# Side-chain changes in a nanobody designed against YlxQ

The target was the putative ribosomal protein YlxQ from Bacillota: MRPFDIPPLLGIARKAGKVIAGQEAVERAVLSKKVCLVIISEDASFNTKDKFISICKSRGINCIIYGTSDVLGKSIGKEARKIIGITDKNFSKEILRRLGATKTTEVGNIVES

The starting binder was a nanobody (VHH): EVQLVESGGGLVQPGGSLTLSCAASGSISSFFGMAWYRQAPGKKRELVAGIINSGKTDYMDSVKGRFTISRDNAKNSVYLQMNSLRAEDTAVYYCAAYGRYGPSGQLTYWGQGTLVTVSS

The two are predicted to dock like this:
């Protein structure tokens, strides 16, 4: 089984106008419930991670930690980005599906229970 | 199932030192990072120090130069060396671990805490 590749899907979503980038813009979109999925980079500060995890939980919005800020920025044709938001349900579901397949193929514990 | 167990807390005089330990059941390689938080009575829980898999660390300003976070993957453990302790450091200290993805409420796992009291 080949690992699924998230960066090209982010590029397609950006070309479709379905990506918000940047901490302030994504925060506003979470609070107004105009985003379906928030992606936090691994190298964002712990305070930034905690902030977005908290506000996404309070609004019922899915939130993941994936990639570095350099990878996220490159995927959408921009400089390094620590936070991006996906505004489309279909792109969001497909990202989560691919991460589920990647998680399934990794050796390690399931962290959800 | 993931469990985090803190140890090493206790009563210490101002200027003293303590080492906190957090032992994880399960593989900590499934987490992208681990951190120490603290909560003093009547206050919100606050980040003290964090370390990610790359070894990059982050510290709150008031503990920089006094506290050092470290990790030992072979022992599934993370440590907080606390030096030059002050009364303001009195709190329950919690170990936290961060997963890579999932619903937002499932990204963070917490220990039960260990009490540190800095008093003469």
């Amino acid at each position: 089984m080949r690992p699924f590749d998230i960066p090209p899907l982010l590029g397609i979503a950006r070309k479709a106008g379905k990506v918000i980038a940047g901490q302030e813009a994504v925060e506003r979109a979470v609070l107004s419930k105009k985003v379906c999925l928030v992606i936090i980079s691994e190298d964002a500060s712990f305070n930034t991670k905690d902030k977005f995890i908290s506000i996404c939980k309070s609004r019922g919005i899915n939130c993941i930690i994936y990639g570095t800020s350099d990878v996220l920025g490159k995927s959408i044709g921009k400089e390094a980005r620590k936070i991006i938001g996906i505004t489309d349900k279909n792109f969001s579901k497909e990202i989560l599906r691919r991460l589920g397949a990647t998680k399934t193929t990794e050796v390690g514990n399931i962290v959800e229970s | 199932e993931v469990q985090l167990v803190e140890s090493g807390g206790g009563l210490v005089q101002p200027g003293g030192s303590l080492t906190l330990s957090c032992a994880a059941s399960g593989s900590i390689s499934s987490f992208f990072g681990m951190a120490w938080y603290r909560q003093a009575p009547g206050k919100k829980r606050e980040l003290v120090a964090g370390i990610i898999n790359s070894g990059k660390t982050d510290y709150m300003d008031s503990v920089k130069g006094r506290f050092t976070i470290s990790r030992d993957n072979a022992k599934n453990s993370v440590y907080l060396q606390m030096n030059s302790l002050r009364a303001e450091d009195t709190a329950v200290y919690y170990c936290a671990a961060y997963g890579r993805y999932g619903p937002s409420g499932q990204l963070t796992y917490w220990g039960q805490g260990t009490l540190v009291t800095v008093s003469s």

The site combined a helical surface of the target, bearing F46, K49, D50 and I53, with the strand from C63 to Y66 and the loop from E42 to S45. Binder residues A35, L47, I52 and Y98 surrounded target F46, while binder R100 and L107 met the strand. Numbering is sequential along each chain and follows no antibody convention.

All structures and binding outcomes here came from computation, not experiment. Each mutant carried one change to the parent sequence, meaning the best binder up to that point.

## 1. Q to E at position 106

Here Q to E at position 106 lowered predicted binding. In the parent sequence, this CDR3 glutamine only brushed target V111, E112 and S113. The mutant could not be placed reliably, so repulsion between the new carboxylate and target E112 remained a conjecture.

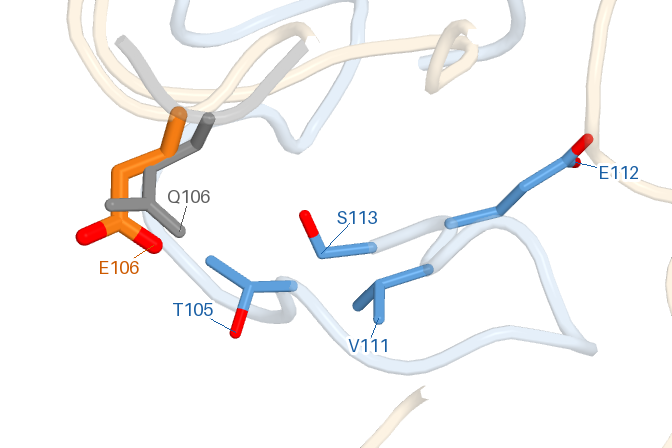
Q to E at position 106, with the old side chain gray, the new one orange, and target T105, V111, E112 and S113 blue. Throughout, dashed lines are the polar contacts of just the one model drawn; the text counts only contacts that most of the models share.

## 2. R to W at position 100

In the model, R to W at position 100 made the binder less sticky toward the target. The CDR3 arginine had formed a salt bridge with target E42 and a main-chain hydrogen bond with the backbone of target I65. Tryptophan offered no positive charge, which may explain why no dependable complex emerged.

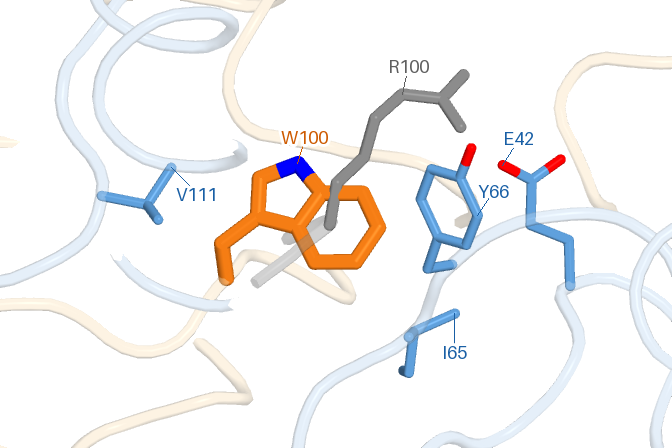
R to W at position 100, overlaid on the parent pose beside target E42, I65, Y66 and V111.

## 3. F to W at position 32

The prediction was that F to W at position 32 weakened binding. This CDR1 phenylalanine had rested against target K49 and I65. The larger indole ring may have been too bulky between helix and strand, although the mutant's placement was too uncertain to show this.

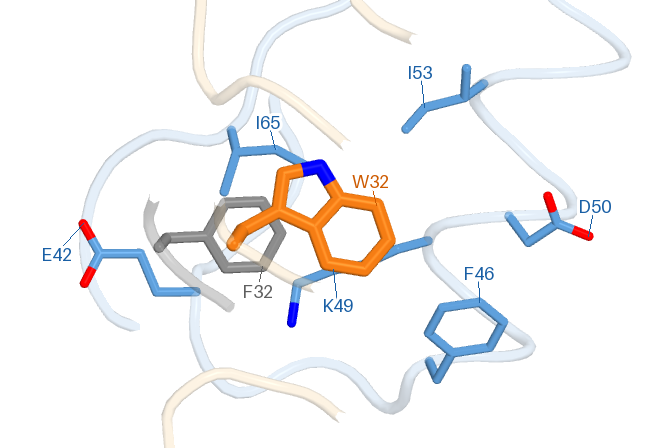
F to W at position 32, with target E42, F46, K49, D50, I53 and I65.

## 4. Q to Y at position 106

Q to Y at position 106 was worth a look, because it impaired predicted binding. An aromatic ring replaced a flexible amide that had grazed the target's tail, and the binder's orientation became uncertain. Those faint contacts did not explain why glutamine outperformed both glutamate and tyrosine.

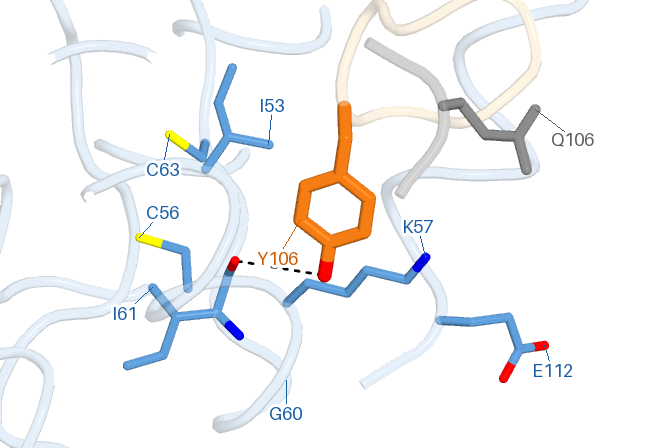
Q to Y at position 106, with target residues including I53, K57, C63 and E112.

## 5. G to A at position 105

Here G to A at position 105 lowered computed binding. The glycine had made no lasting contact with the target, and the mutant gave no trustworthy binding geometry. Glycine permits backbone angles that are unfavorable for alanine, so the cost may have arisen in the shape of CDR3.

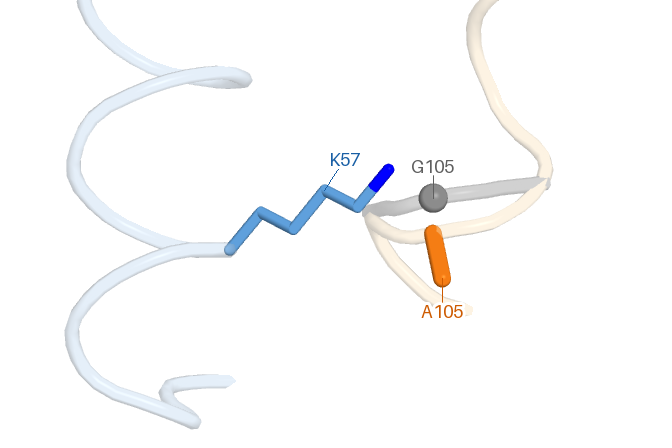
G to A at position 105, with target K57.

## 6. Y to F at position 109

As modelled, Y to F at position 109 left the binder about as sticky as before. The CDR3 tyrosine had leaned on target V111. Without the hydroxyl, the binder shifted and the ring kept no consistent target contact, suggesting that this packing was dispensable. The parent sequence retained tyrosine.

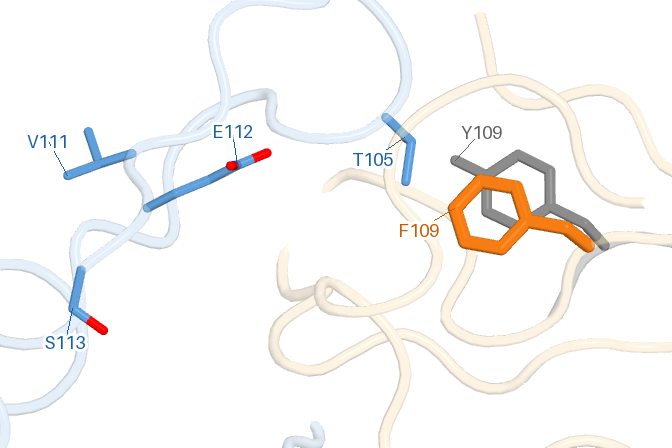
Y to F at position 109, with target T105, V111, E112 and S113.

## 7. Y to T at position 109

Y to T at position 109 was predicted to weaken binding. A short, branched side chain replaced the ring that had touched target V111, and no reliable pose resulted. Since phenylalanine had been tolerated without that contact, the ring itself may have mattered, perhaps by supporting CDR3.

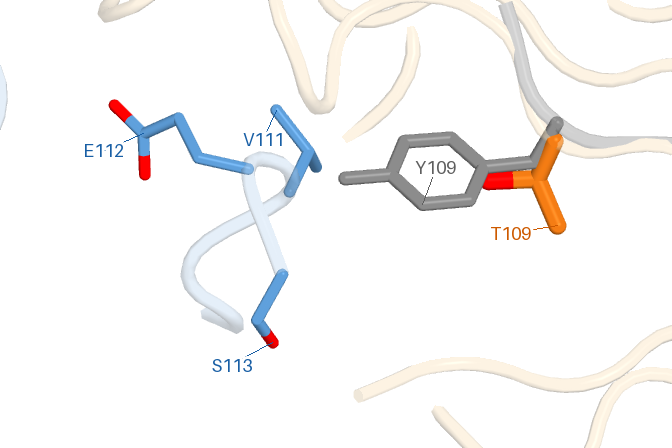
Y to T at position 109, overlaid on the parent pose beside target V111, E112 and S113.

## 8. F to E at position 32

F to E at position 32 deserved attention, because it impaired modelled binding. The phenyl ring had provided a nonpolar surface for target K49 and I65, whereas the mutant's contacts could not be established. Glutamate might have paired with the lysine, but its charge probably suited neither the hydrophobic I65 nor nearby target E42.

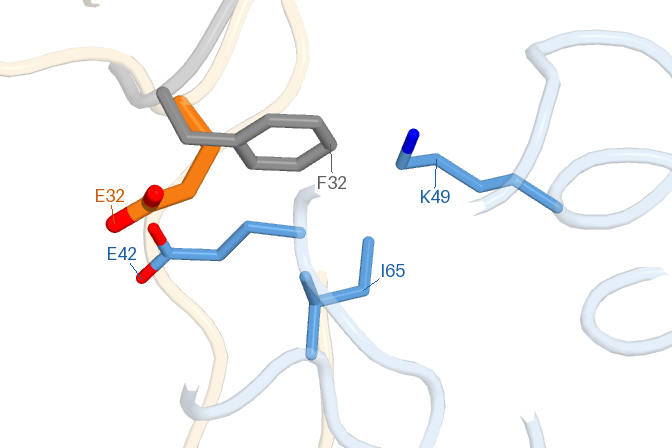
F to E at position 32, overlaid on the parent pose beside target E42, K49 and I65.

## 9. G to L at position 99

Here G to L at position 99 greatly raised predicted binding. Both residues only skimmed target I65, so direct contact did not explain the gain. The binder shifted, however, and its neighboring Y98 gained packing against target D50. Leucine allows less backbone freedom than glycine and may have held CDR3 in a more suitable shape. This mutant became the parent sequence.

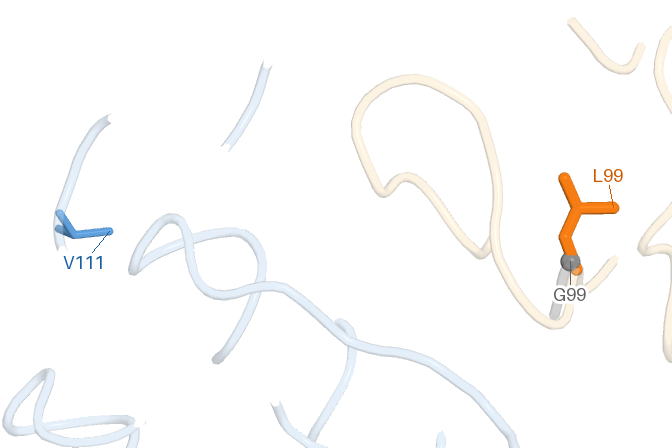
G to L at position 99, with target V111.

## 10. R to I at position 100

In the model, R to I at position 100 made the binder far less sticky. Arginine had engaged both target E42 and the backbone of target I65, but the mutant had no well-defined placement. Like tryptophan, isoleucine could not form the salt bridge, which again pointed to a role for charge.

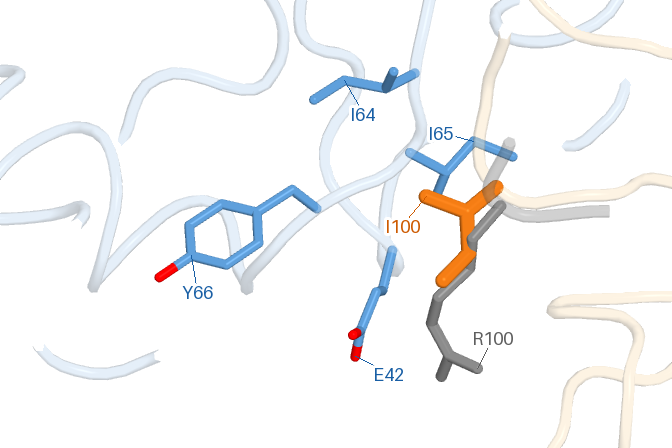
R to I at position 100, overlaid on the parent pose beside target E42, I64, I65 and Y66.

## 11. D to E at position 58

The prediction was that D to E at position 58 strengthened binding. The CDR2 aspartate had scarcely reached target S45 and F46. In an adjusted pose, glutamate packed against both and formed a hydrogen bond with the F46 backbone. The charge was unchanged, so the reach of one extra methylene group was the likely benefit. E58 joined L99 in the parent sequence.

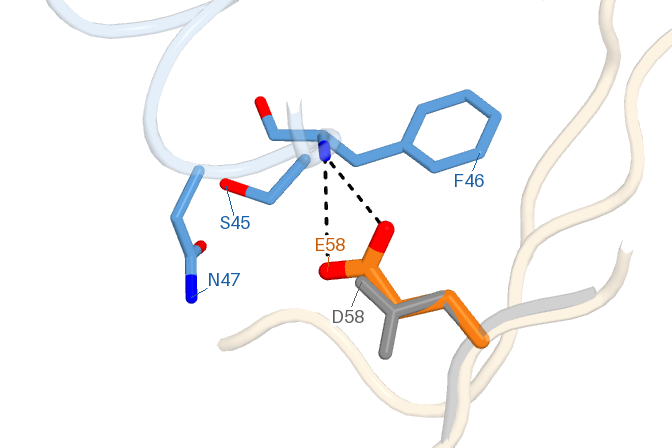
D to E at position 58, with the old binder overlaid on the new pose beside target S45, F46 and N47.

## 12. Y to N at position 98

Y to N at position 98 merited a look, because it impaired computed binding. The CDR3 tyrosine had lain against target F46, D50 and I53 and hydrogen-bonded to D50. After the binder moved, asparagine made only glancing contact with target F46 and K49. It was apparently too small to cover the helix as the ring had.

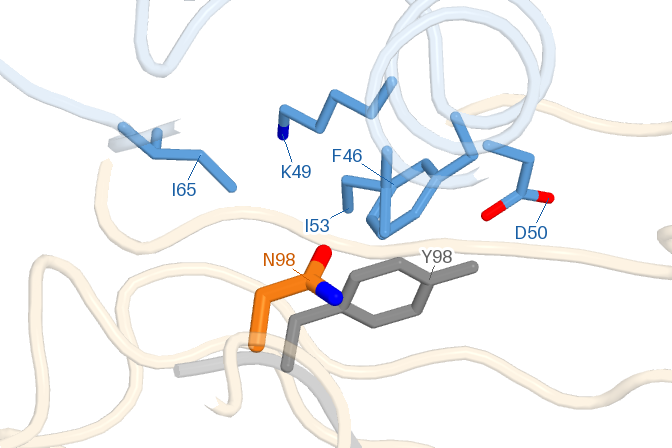
Y to N at position 98, with target F46, K49, D50, I53 and I65.

## 13. R to Y at position 100

Here R to Y at position 100 sharply lowered predicted binding. Although the pose changed, tyrosine preserved the packing against target E42 and the backbone hydrogen bond with target I65, and it also packed against I65. The salt bridge was lost. Together with the tryptophan and isoleucine mutants, this suggested that packing could not substitute for the charge pair.

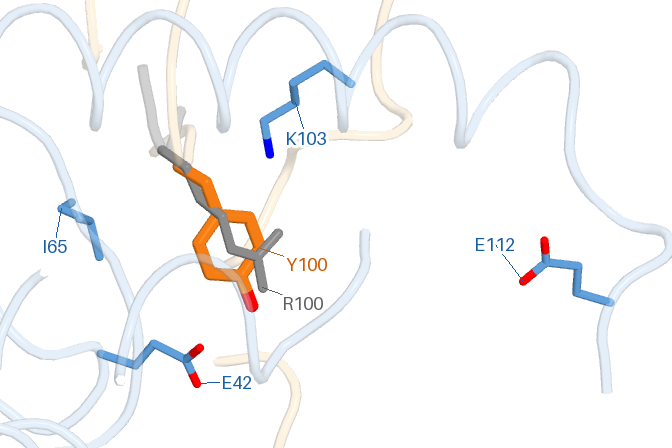
R to Y at position 100, with target E42, I65, K103 and E112.

## 14. I to M at position 52

As modelled, I to M at position 52 rendered the binder much less sticky. The binder moved, yet this CDR2 position still packed against target F46, so the contacts alone did not account for the loss. Branched isoleucine may have offered the ring a firmer surface than flexible methionine.

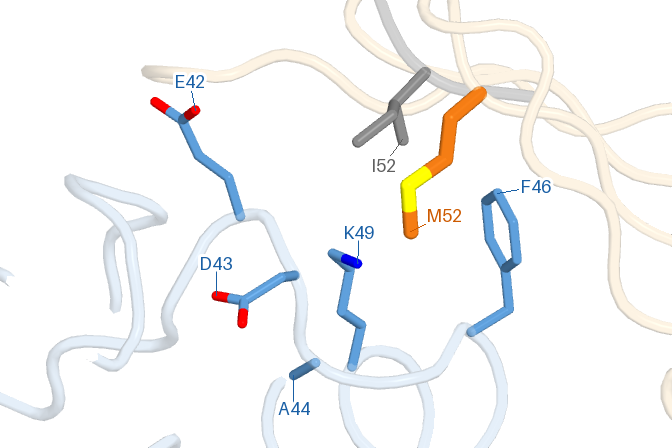
I to M at position 52, with target E42, D43, A44, F46 and K49.

## 15. E to N at position 58

E to N at position 58 was predicted to weaken binding severely. Glutamate had contacted target S45 and F46 and hydrogen-bonded to the F46 backbone, whereas the mutant could not be positioned with confidence. Asparagine shared the short reach of aspartate and also lacked its charge, and either feature could have contributed.

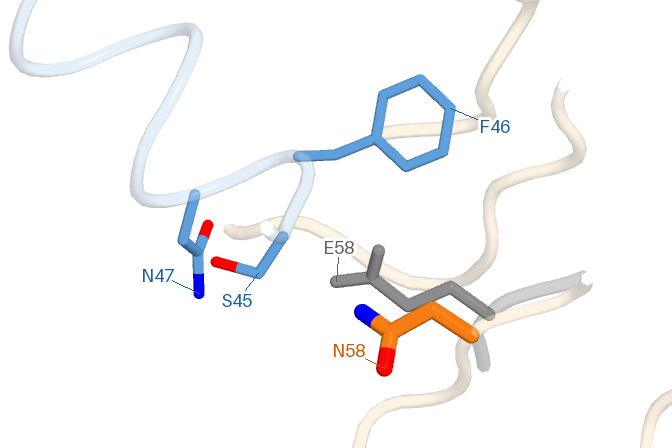
E to N at position 58, with target S45, F46 and N47.

## 16. L to K at position 107

L to K at position 107 was worth examining, because it greatly impaired predicted binding. The CDR3 leucine had covered target I53, C63, I64 and I65. Lysine found no stable contact, probably because burying a charge on this nonpolar patch was costly. As the complex rearranged, binder Q106 packed against target I53 and I65 and made a backbone hydrogen bond with target C63, while binder Y98 lost its packing against target D50. The new contacts evidently did not compensate.

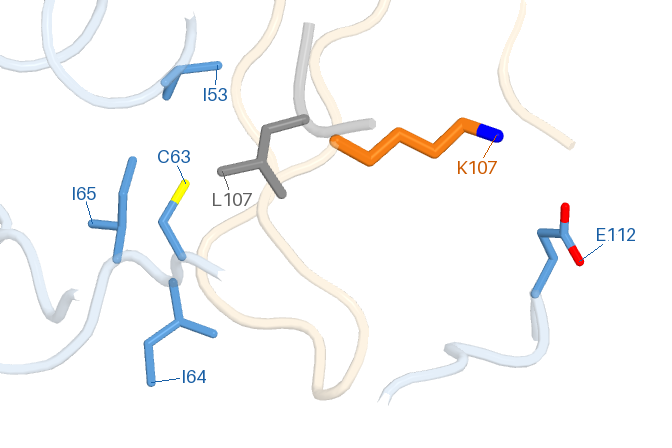
L to K at position 107, with target I53, C63, I64, I65 and E112.

## 17. F to I at position 32

Here F to I at position 32 raised predicted binding. Phenylalanine had touched target E42, K49 and I65, and isoleucine kept only the contacts with K49 and I65. The binder resettled, and its Y98 gained packing against target K49. A compact hydrophobic residue may have allowed a closer fit, consistent with the losses for bulky tryptophan and charged glutamate in the starting binder. The change was kept.

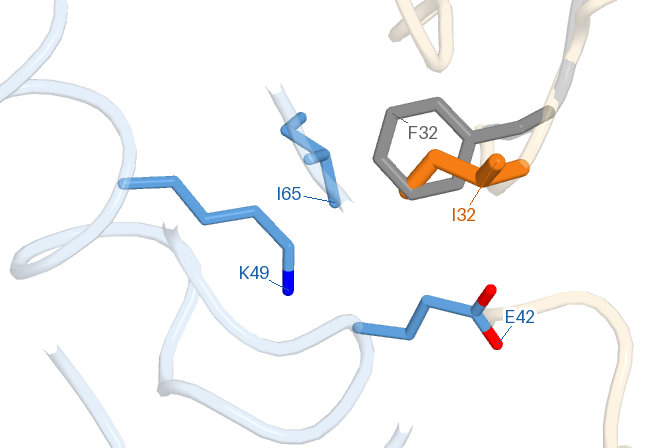
F to I at position 32, with target E42, K49 and I65.

## The resulting design and the target's preferences

The best design combined G to L at position 99, D to E at position 58 and F to I at position 32. It was predicted to bind far better than the starting nanobody, and its interface was modelled with confidence.

Its sequence was: EVQLVESGGGLVQPGGSLTLSCAASGSISSFIGMAWYRQAPGKKRELVAGIINSGKTEYMDSVKGRFTISRDNAKNSVYLQMNSLRAEDTAVYYCAAYLRYGPSGQLTYWGQGTLVTVSS

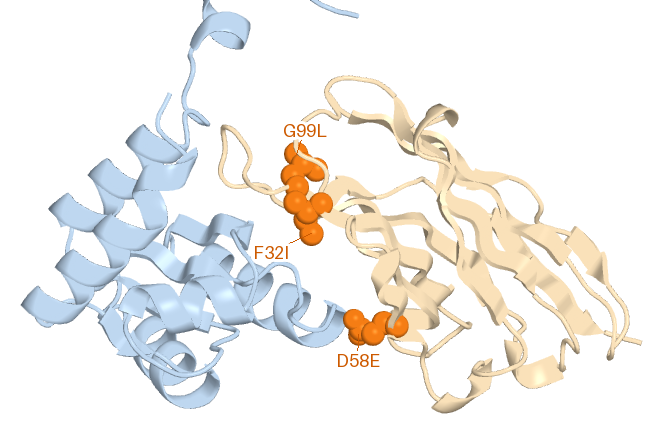
The whole final complex, with the target pale blue, the binder pale orange, and the side chains that differ from the start as orange spheres.

On the helical side of the site, the predictions favored enclosing target F46 with binder A35, L47, I52 and Y98, with isoleucine preferred to methionine at position 52. Binder Y37 and Y98 supplied hydrogen bonds to target D50, and glutamate at binder position 58 reached the F46 backbone. Along the strand, the predictions favored arginine at binder position 100 to pair with target E42, leucine at 107 to cover the nonpolar patch, and a compact hydrophobic residue at 32 against target K49 and I65.

Binder positions with little direct contact also mattered: the models preferred leucine at 99, glycine at 105, glutamine at 106 and an aromatic ring at 109. By these predictions, the changes to avoid were removing the positive charge at 100, placing a charge at 32 or 107, enlarging the ring at 32, and shortening the side chains at 58 or 98.